# Pairing a Nanobody with a Greasy, Charge-Edged Face of Flavodoxin

## The site and its chemical problem

The target is a flavodoxin from Micrococcales, possibly one domain of a longer protein. The binder is a nanobody of 119 residues. Both chains are numbered sequentially, so binder positions do not follow an antibody numbering scheme.

Target sequence: MRVLVTVSSRHGGTAEIGRTVAQVLRDAGHEVTETDPDEVGGLEGVDAVVLGSSVYVGRLAAALRELVDRQAGRLAALPVWLFWSGPVGNPPLPAEEPDDVRAVARRVGAREVKCFPGRLQREELGLAERALVAMIEAEQGDFRDFADVEEWAAGIARDLSRPFRVSRG

Starting binder sequence: QVQLVESGGGLVQAGGSLRLSCAASGYTSGIAAVGWYRQAPGKERELVAGIIFTLDKIYYADSVKGRFTISRDNAKNTVYLQMNSLKPEDTAVYYCAAILFDDLDPLYWGQGTQVTVSS

Backbone model:
């Protein structure tokens, strides 16, 4: 199948998760295109979509939200998976799925929404991000679990390889 | 663009109280968080209190815990800093700063309000 993987990442941590998803899908025999959300021109010829975004202060990245706004009808007609990355620290914050993630998932009819822990490296942060980190007293670290990412992506690959059936009652 | 205006500073005796206000105008729906900073003469600007609206998270520096309270008026674009049991060490210029959802690079600063605590 032809799969678009499109991920918005502020500092590269979420993009690395997206690259891992794409590689697992390719290894399973799917044709995968990786394109930044701002550069997605359309969804013609695309059989499935994986959307990914970092989340800061409870919001998906603007580029991803704008893609959803301009392509909502097409996305709702395709198999779509959504992942978000943002929880950092121990215990991770945010502790719960943001409303923004839930709204996008419903709008596009996402088959699954997955949260992956993120990465926090203070030297990569701008002034506002450093202020937010100070306010939540977050610990620096890389909390990502790429085995979990690979397992999730393998599930997508299997779902895309299965025959689809619609029951009629 | 966001504009911030601090008010409520002044001269007060040790043990007294002041309430600072940070009034926001412009693109206020984009504000994700507000912090109160202070800068004493010869010192660097330090974060003393903050509020992140979407996480219901309030932060206080150890030096002000139990004495300062940050709050927001639900009907207004105003964040307050109630400062009780003031000490001479609290003497500083107090600034509010805003953090936007979609522009996380700069902090948007007010012009500051002077607080002077006499012993």
């Amino acid at each position: 199948m032809r799969v678009l993987v499109t991920v918005s990442s502020r500092h590269g941590g979420t993009a690395e998760i997206g690259r891992t998803v794409a590689q697992v899908l390719r290894d399973a025999g799917h044709e995968v295109t990786e394109t930044d959300p701002d550069e997605v021109g359309g969804l013609e010829g695309v059989d499935a979509v994986v959307l990914g975004s970092s989340v800061y202060v409870g919001r998906l990245a603007a580029a991803l939200r704008e893609l959803v706004d301009r392509q909502a009808g097409r996305l709702a007609a395709l198999p779509v998976w959504l992942f978000w990355s943002g929880p950092v620290g121990n215990p991770p914050l945010p502790a719960e799925e943001p409303d923004d993630v839930r709204a996008v998932a419903r709008r596009v009819g996402a088959r699954e929404v997955k949260c992956f822990p993120g990465r926090l490296q203070r030297e990569e942060l701008g002034l506002a991000e450093r202020a937010l980190v100070a306010m939540i007293e977050a610990e620096q670290g890389d909390f990502r679990d790429f085995a979990d990412v690979e397992e999730w992506a393998a599930g997508i690959a299997r779902d895309l390889s299965r025959p689809f059936r619609v029951s009629r009652g | 663009q966001v504009q911030l205006v601090e008010s409520g500073g002044g001269l007060v005796q040790a043990g007294g109280s002041l309430r600072l206000s940070c009034a926001a105008s412009g693109y206020t729906s984009g504000i994700a968080a507000v912090g109160w900073y202070r800068q004493a003469p010869g010192k660097e600007r330090e974060l003393v209190a903050g509020i992140i609206f979407t996480l219901d998270k309030i932060y206080y520096a150890d030096s002000v815990k139990g004495r300062f309270t940050i709050s927001r008026d639900n009907a207004k674009n105003t964040v307050y800093l109630q400062m009780n049991s003031l000490k001479p060490e609290d003497t500083a210029v107090y600034y509010c700063a805003a953090i936007l959802f979609d522009d996380l690079d700069p902090l948007y600063w007010g012009q500051g309000t002077q607080v002077t605590v006499s012993s």

Every structure and every outcome described here is computed by a structure prediction model; no assay has measured binding, and whether any of these designs binds is unknown.

The site poses a mixed problem. Target helices present a greasy strip, including A128, L132 and M135, while charged residues (R10, R65, E129 and E137) stand around it. A binder must cover the strip and also answer the charges. In the starting model, binder residues I52, I99 and L107 lie on the strip, T54 hydrogen-bonds to the backbone of target V57, and D102 and D105 form salt bridges with target R65 and R10. This design is the first incumbent.

## T54G/I99P

Both replacements fall on contact residues. T54, in CDR2, holds the backbone of target V57 through a hydrogen bond; I99, in CDR3, rests on target A128 and L132. Toward the target, the T54G/I99P candidate is predicted to be much the weaker binder, so the incumbent stands. G54 has no steady contact, P99 keeps only L132, and binder A32 loses V57. Glycine has no side chain with which to replace the threonine's hydrogen bond, a likely part of the loss.

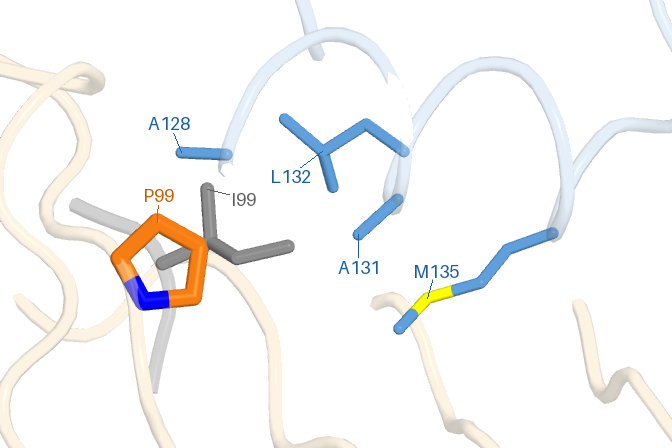
I99P, with the old side chain in gray, the new one in orange and target residues A128, A131, L132 and M135 in blue. Dashes in these pictures mark polar contacts in a single prediction; the text follows the consensus of the predictions, so the two can differ.

## G50E/Y59M/L104M

G50 only grazes target M135. Y59, also in CDR2, covers M135 and E137, and L104 in CDR3 touches R10, Y56 and E129. What the G50E/Y59M/L104M candidate does to predicted binding, relative to the incumbent, is reduce it severely; nothing is carried forward. The model finds no dependable placement, so there are no new contacts to read. One plausible factor is G50E, which puts a negative charge where an uncharged residue had sat near M135.

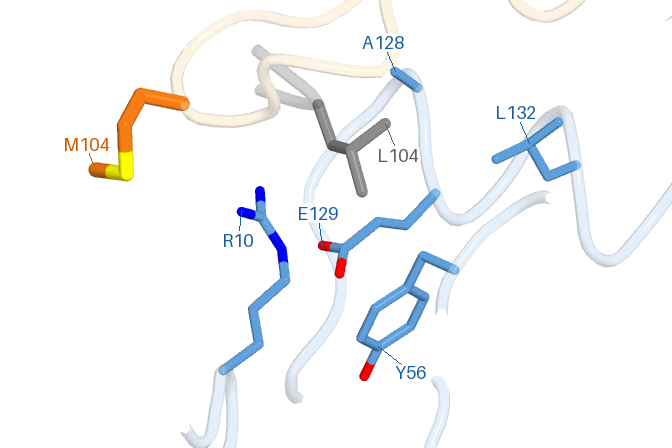
L104M, laid onto the earlier design's pose, with target residues R10, Y56, A128, E129 and L132.

## I51F/Y59W

I51 makes only marginal contact with target M135, while Y59 covers M135 and E137. Judged against the incumbent, the I51F/Y59W candidate's predicted hold on the target is firmer, and both replacements are carried forward. F51 remains marginal. W59 keeps both of its predecessor's partners, adds A134, and hydrogen-bonds to A134's backbone; binder L47 also gains A131. Tryptophan's larger aromatic surface probably helps, though the two replacements are not separated.

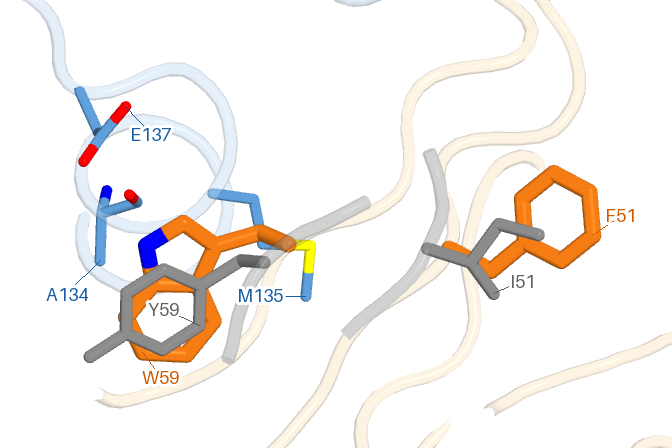
Y59W and I51F, with target residues A134, M135 and E137.

## I52M/I99L

These replacements exchange one greasy side chain for another. I52 in CDR2 touches target V57, L132 and M135, and I99 touches A128 and L132. Incorporating I52M/I99L is predicted to reduce affinity greatly, and the incumbent is unchanged. No trustworthy pose emerges. Since greasy character is preserved at both positions, the contacts do not explain so large a drop.

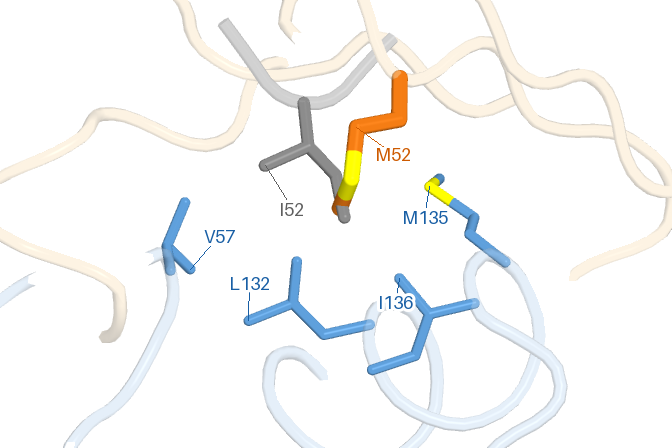
I52M, with target residues V57, L132, M135 and I136.

## D102E/D105V

Both CDR3 aspartates form salt bridges: D102 with target R65, while also touching A62, and D105 with target R10, despite lying near the like-charged E129. Toward the target, the D102E/D105V candidate is the weaker binder by prediction, and it is set aside. E102 keeps R65 but loses A62. V105 only brushes L127 and A128, and A32 loses V57. Valine carries no charge to pair with R10, which probably contributes.

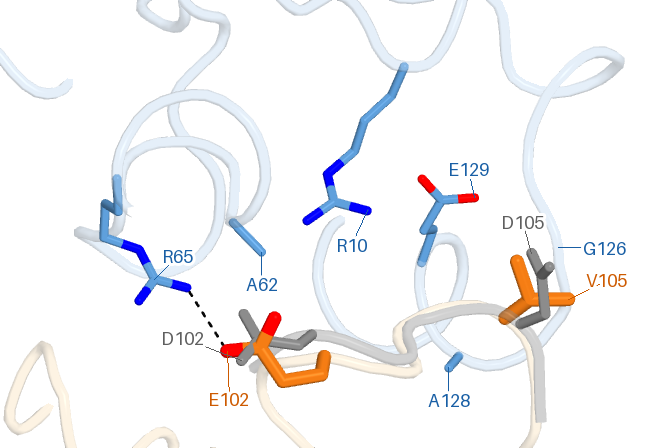
D105V and D102E, with target residues R10, A62, R65, G126, A128 and E129.

## A32L/L104E/L107Y

A32 in CDR1 touches target V57, L104 reaches R10, Y56 and E129, and L107 in CDR3 lies on L127 and A128. What the A32L/L104E/L107Y candidate does to predicted binding is reduce it sharply, leaving the incumbent in place. L32 moves to R59, Y107 keeps both old partners, and E104 holds no steady contact. An acid at 104 would face repulsion from target E129, a likely reason for that lost contact.

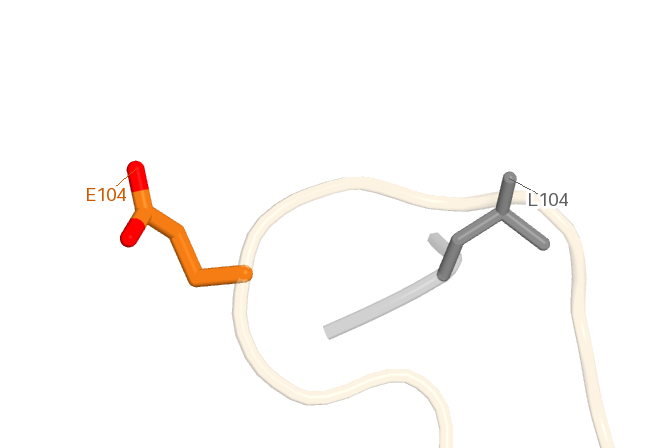
L104E, with the old binder laid onto the new pose and no target residue close enough to be drawn.

## T54S/D105P

T54 still hydrogen-bonds to the backbone of target V57, and D105 still pairs with R10. Judged against the incumbent, the T54S/D105P candidate's predicted hold on the target is far looser; neither replacement is kept. The model gives no reliable pose. Serine retains a hydroxyl, whereas proline cannot supply the charge that paired with R10, so the second change offers the clearer, though unisolated, explanation.

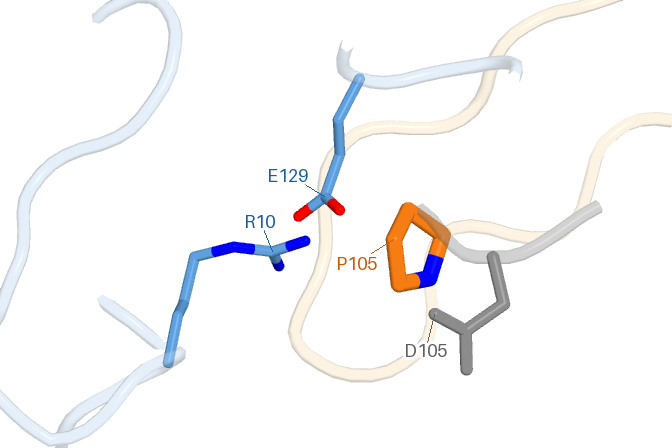
D105P, with target residues R10 and E129.

## W59Y/L104P/L107D

W59 reverts to the starting tyrosine, giving up a side chain that touches target A134, M135 and E137 and bonds to A134's backbone. L104 again contacts R10, Y56 and E129, and L107 lies on L127 and A128. Incorporating W59Y/L104P/L107D is predicted to reduce affinity greatly, so W59 stays in the incumbent. The pose shifts: Y59 keeps only M135, and P104 merely grazes R10 and H11. D107 gains hydrogen bonds to the backbones of L127 and A128, but its negative charge sits near E129, a probable cost.

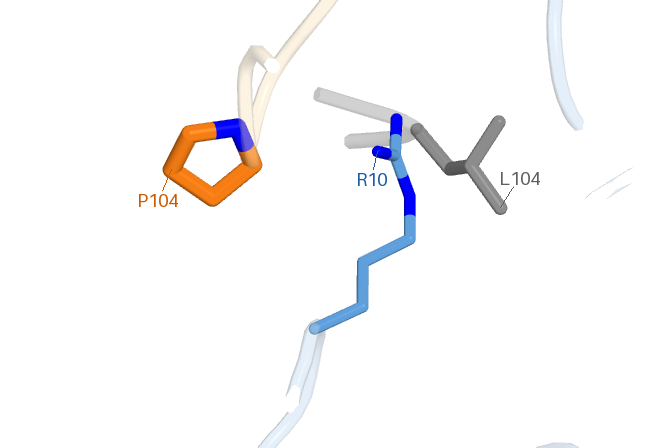
L104P, with the old binder laid onto the new pose and target residue R10.

## L104W/P106S

L104 touches target R10, Y56 and E129; its neighbor P106 only skims A128. Toward the target, the L104W/P106S candidate is predicted to be the stronger binder, and both replacements enter the incumbent. W104 keeps all three partners and adds V57 and L132, with backbone-to-backbone hydrogen bonds to A128 and E129. S106 remains marginal. Contacts from A32 to V57, L47 to A131 and K57 to I136 disappear. The broad aromatic side chain at 104 plausibly outweighs those losses.

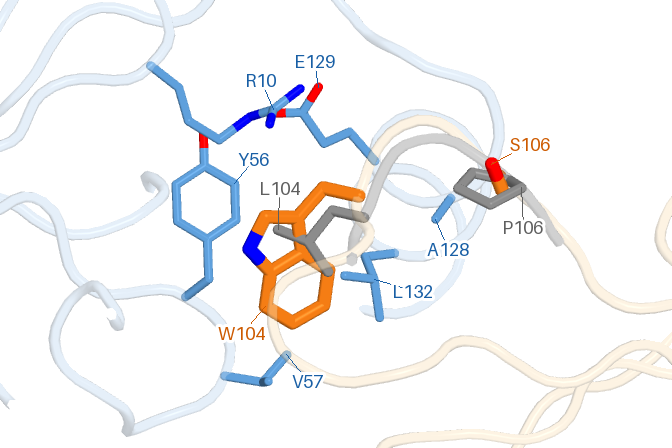
L104W and P106S, with target residues R10, Y56, V57, A128, E129 and L132.

## I99R/L107M

I99 lies on target A128 and L132, and L107 on L127 and A128. What the I99R/L107M candidate does to predicted binding, relative to the incumbent, is reduce it drastically; it is discarded. No credible pose is returned. Arginine would bring a positive charge to a greasy contact, which is the likelier problem, since methionine remains greasy.

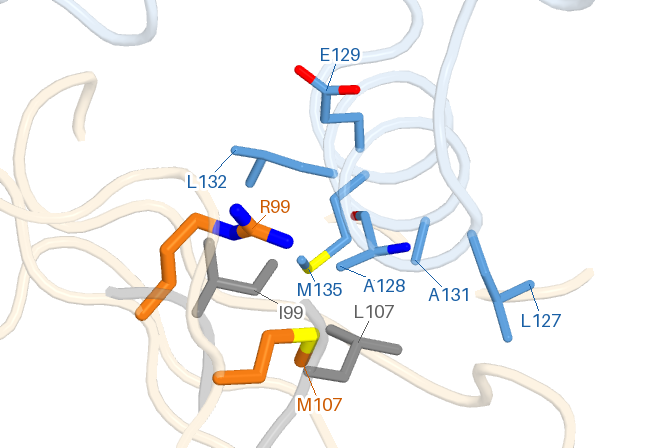
I99R and L107M, with target residues L127, A128, E129, A131, L132 and M135.

## W104M/S106V

W104 spans target R10, Y56, V57, E129 and L132, with backbone bonds to A128 and E129, while S106 hardly meets A128. Judged against the incumbent, the W104M/S106V candidate's predicted hold is looser, and W104 and S106 remain. M104 loses Y56 and the backbone bond to A128; V106 is as marginal as S106. D102 also loses A62. Methionine lacks tryptophan's aromatic breadth, which fits the reduced contact.

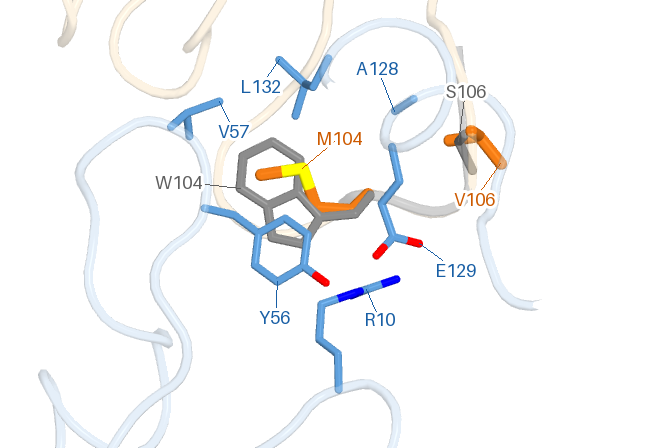
W104M and S106V, with target residues R10, Y56, V57, A128, E129 and L132.

## V34G/T54A

V34 in CDR1 lightly meets target M135, and T54 keeps its hydrogen bond to V57's backbone. Incorporating V34G/T54A is predicted to reduce affinity severely, so the incumbent persists. The model settles on no reliable pose. Alanine has no hydroxyl to make the threonine's bond, a reasonable partial explanation.

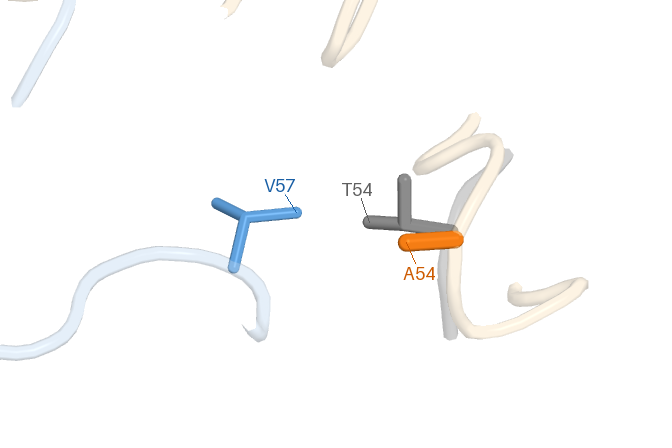
T54A, with target residue V57.

## L55N/D105F

L55 in CDR2 rests on target V57, and D105 pairs with R10. Toward the target, the L55N/D105F candidate is predicted to be far the weaker binder, and it is not adopted. The pose shifts. N55 has no steady contact; F105 touches R10, Y56 and E129 but cannot form the salt bridge. L47 gains A131, while I52 loses L132, D102 loses A62 and W104 loses V57. Losing the charge pair with R10 probably matters more than the added aromatic contact.

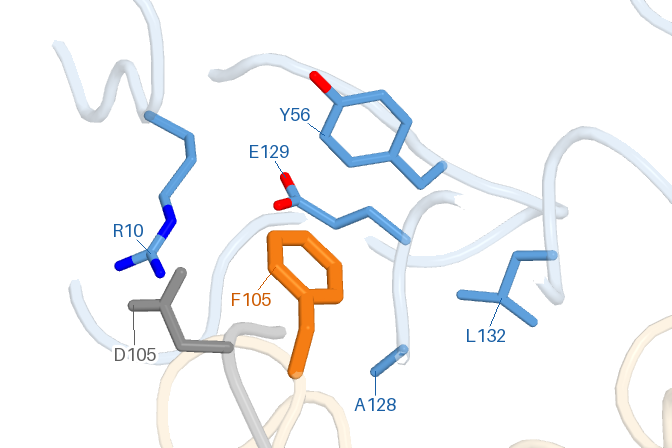
D105F, with the old binder laid onto the new pose and target residues R10, Y56, A128, E129 and L132.

## T28I/K57R/D102E

T28 in CDR1 has no steady target contact. K57 in CDR2 only skims target M135 and I136, and D102 touches A62 and pairs with R65. What the T28I/K57R/D102E candidate does to predicted binding is improve it, and all three replacements are carried forward. I28 still touches nothing steadily. R57 forms a salt bridge with E137, hydrogen-bonds to the backbones of M135 and I136, and lies on I136. E102 gives up R65 but bonds to A62's backbone. W59 gains A134, while W104 loses V57. The new charge pair at R57 is a likely contributor.

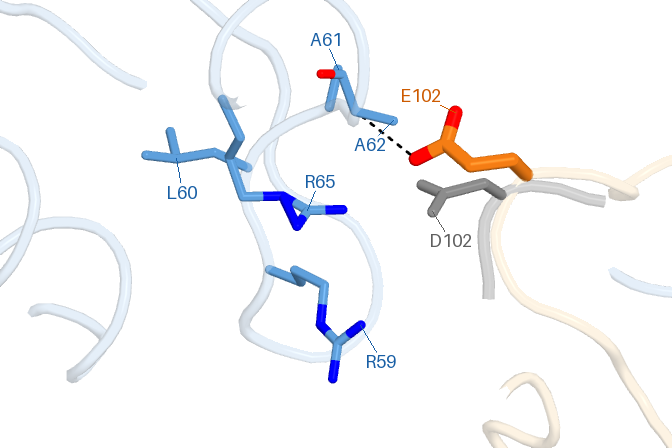
D102E, with target residues R59, L60, A61, A62 and R65.

## F51I/L55D/L107I

F51 only skims target M135, L55 touches V57 and I136, and L107 covers L127 and A128. Judged against the incumbent, the F51I/L55D/L107I candidate's predicted hold on the target is much looser, and none of it is kept. I107 retains both partners, but I51 and D55 have no steady contact. I52 loses L132, and R57 loses both backbone bonds. A charged aspartate is poorly suited to the greasy contact L55 had made, a probable factor.

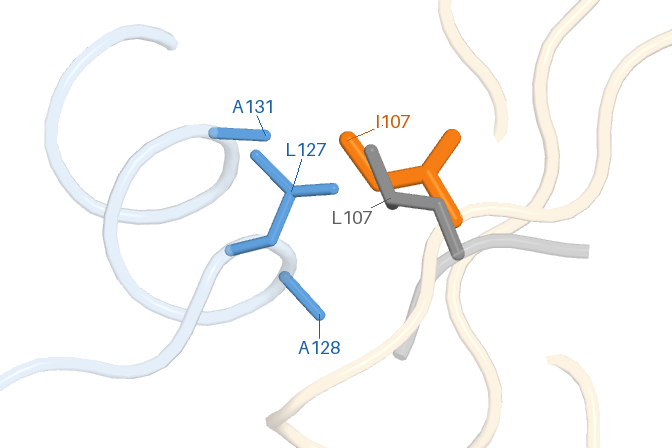
L107I, with target residues L127, A128 and A131.

## The resulting design

The overall best is therefore the incumbent from T28I/K57R/D102E, which also carries I51F, Y59W, L104W and P106S. It is predicted to bind far better than the starting design, with a confidently modelled interface.

Final binder sequence: QVQLVESGGGLVQAGGSLRLSCAASGYISGIAAVGWYRQAPGKERELVAGFIFTLDRIWYADSVKGRFTISRDNAKNTVYLQMNSLKPEDTAVYYCAAILFEDWDSLYWGQGTQVTVSS

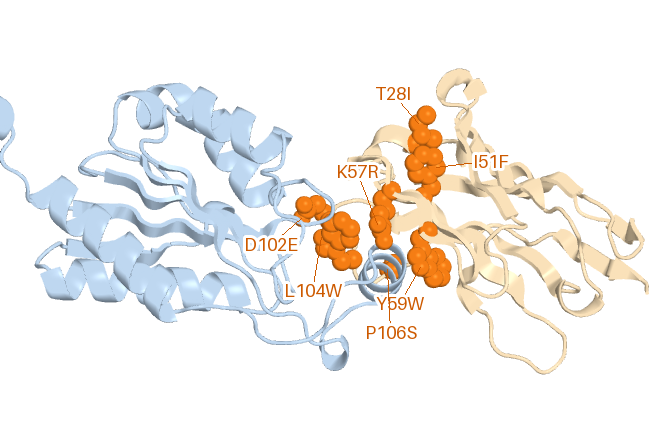
The whole final complex, with the target in pale blue, the binder in pale orange and side chains that differ from the start as orange spheres.

## What this target wants from a binder

The predictions favor a greasy core edged by matched charges. At its center, binder I52, I99 and L107 cover target L132, M135, A128 and L127. Every replacement tried at these three positions belongs to a much weaker candidate, even when greasy character is kept, so leaving them alone is the safer course; none was tested by itself. L55 favors a greasy side chain too, as both polar replacements accompany large losses.

Broad aromatics suit positions 59 and 104. Tryptophan appears in the improved candidate at each, and the alternatives tried appear in weaker ones, though always alongside other changes.

At the edges, D105 is best kept acidic to pair with target R10: valine, proline and phenylalanine all accompany losses. R57 suits target E137 and the nearby backbone. T54 is best retained for V57's backbone, since even serine comes with a large loss, albeit beside D105P. Position 102 wants an acid, but the choice between aspartate and glutamate is unresolved, because glutamate occurs in both a weaker and a stronger candidate.

The predictions advise against adding acids near target E129 or charges within the greasy core. The separate contributions of I28, F51 and S106 remain unknown, as they make little or no direct contact.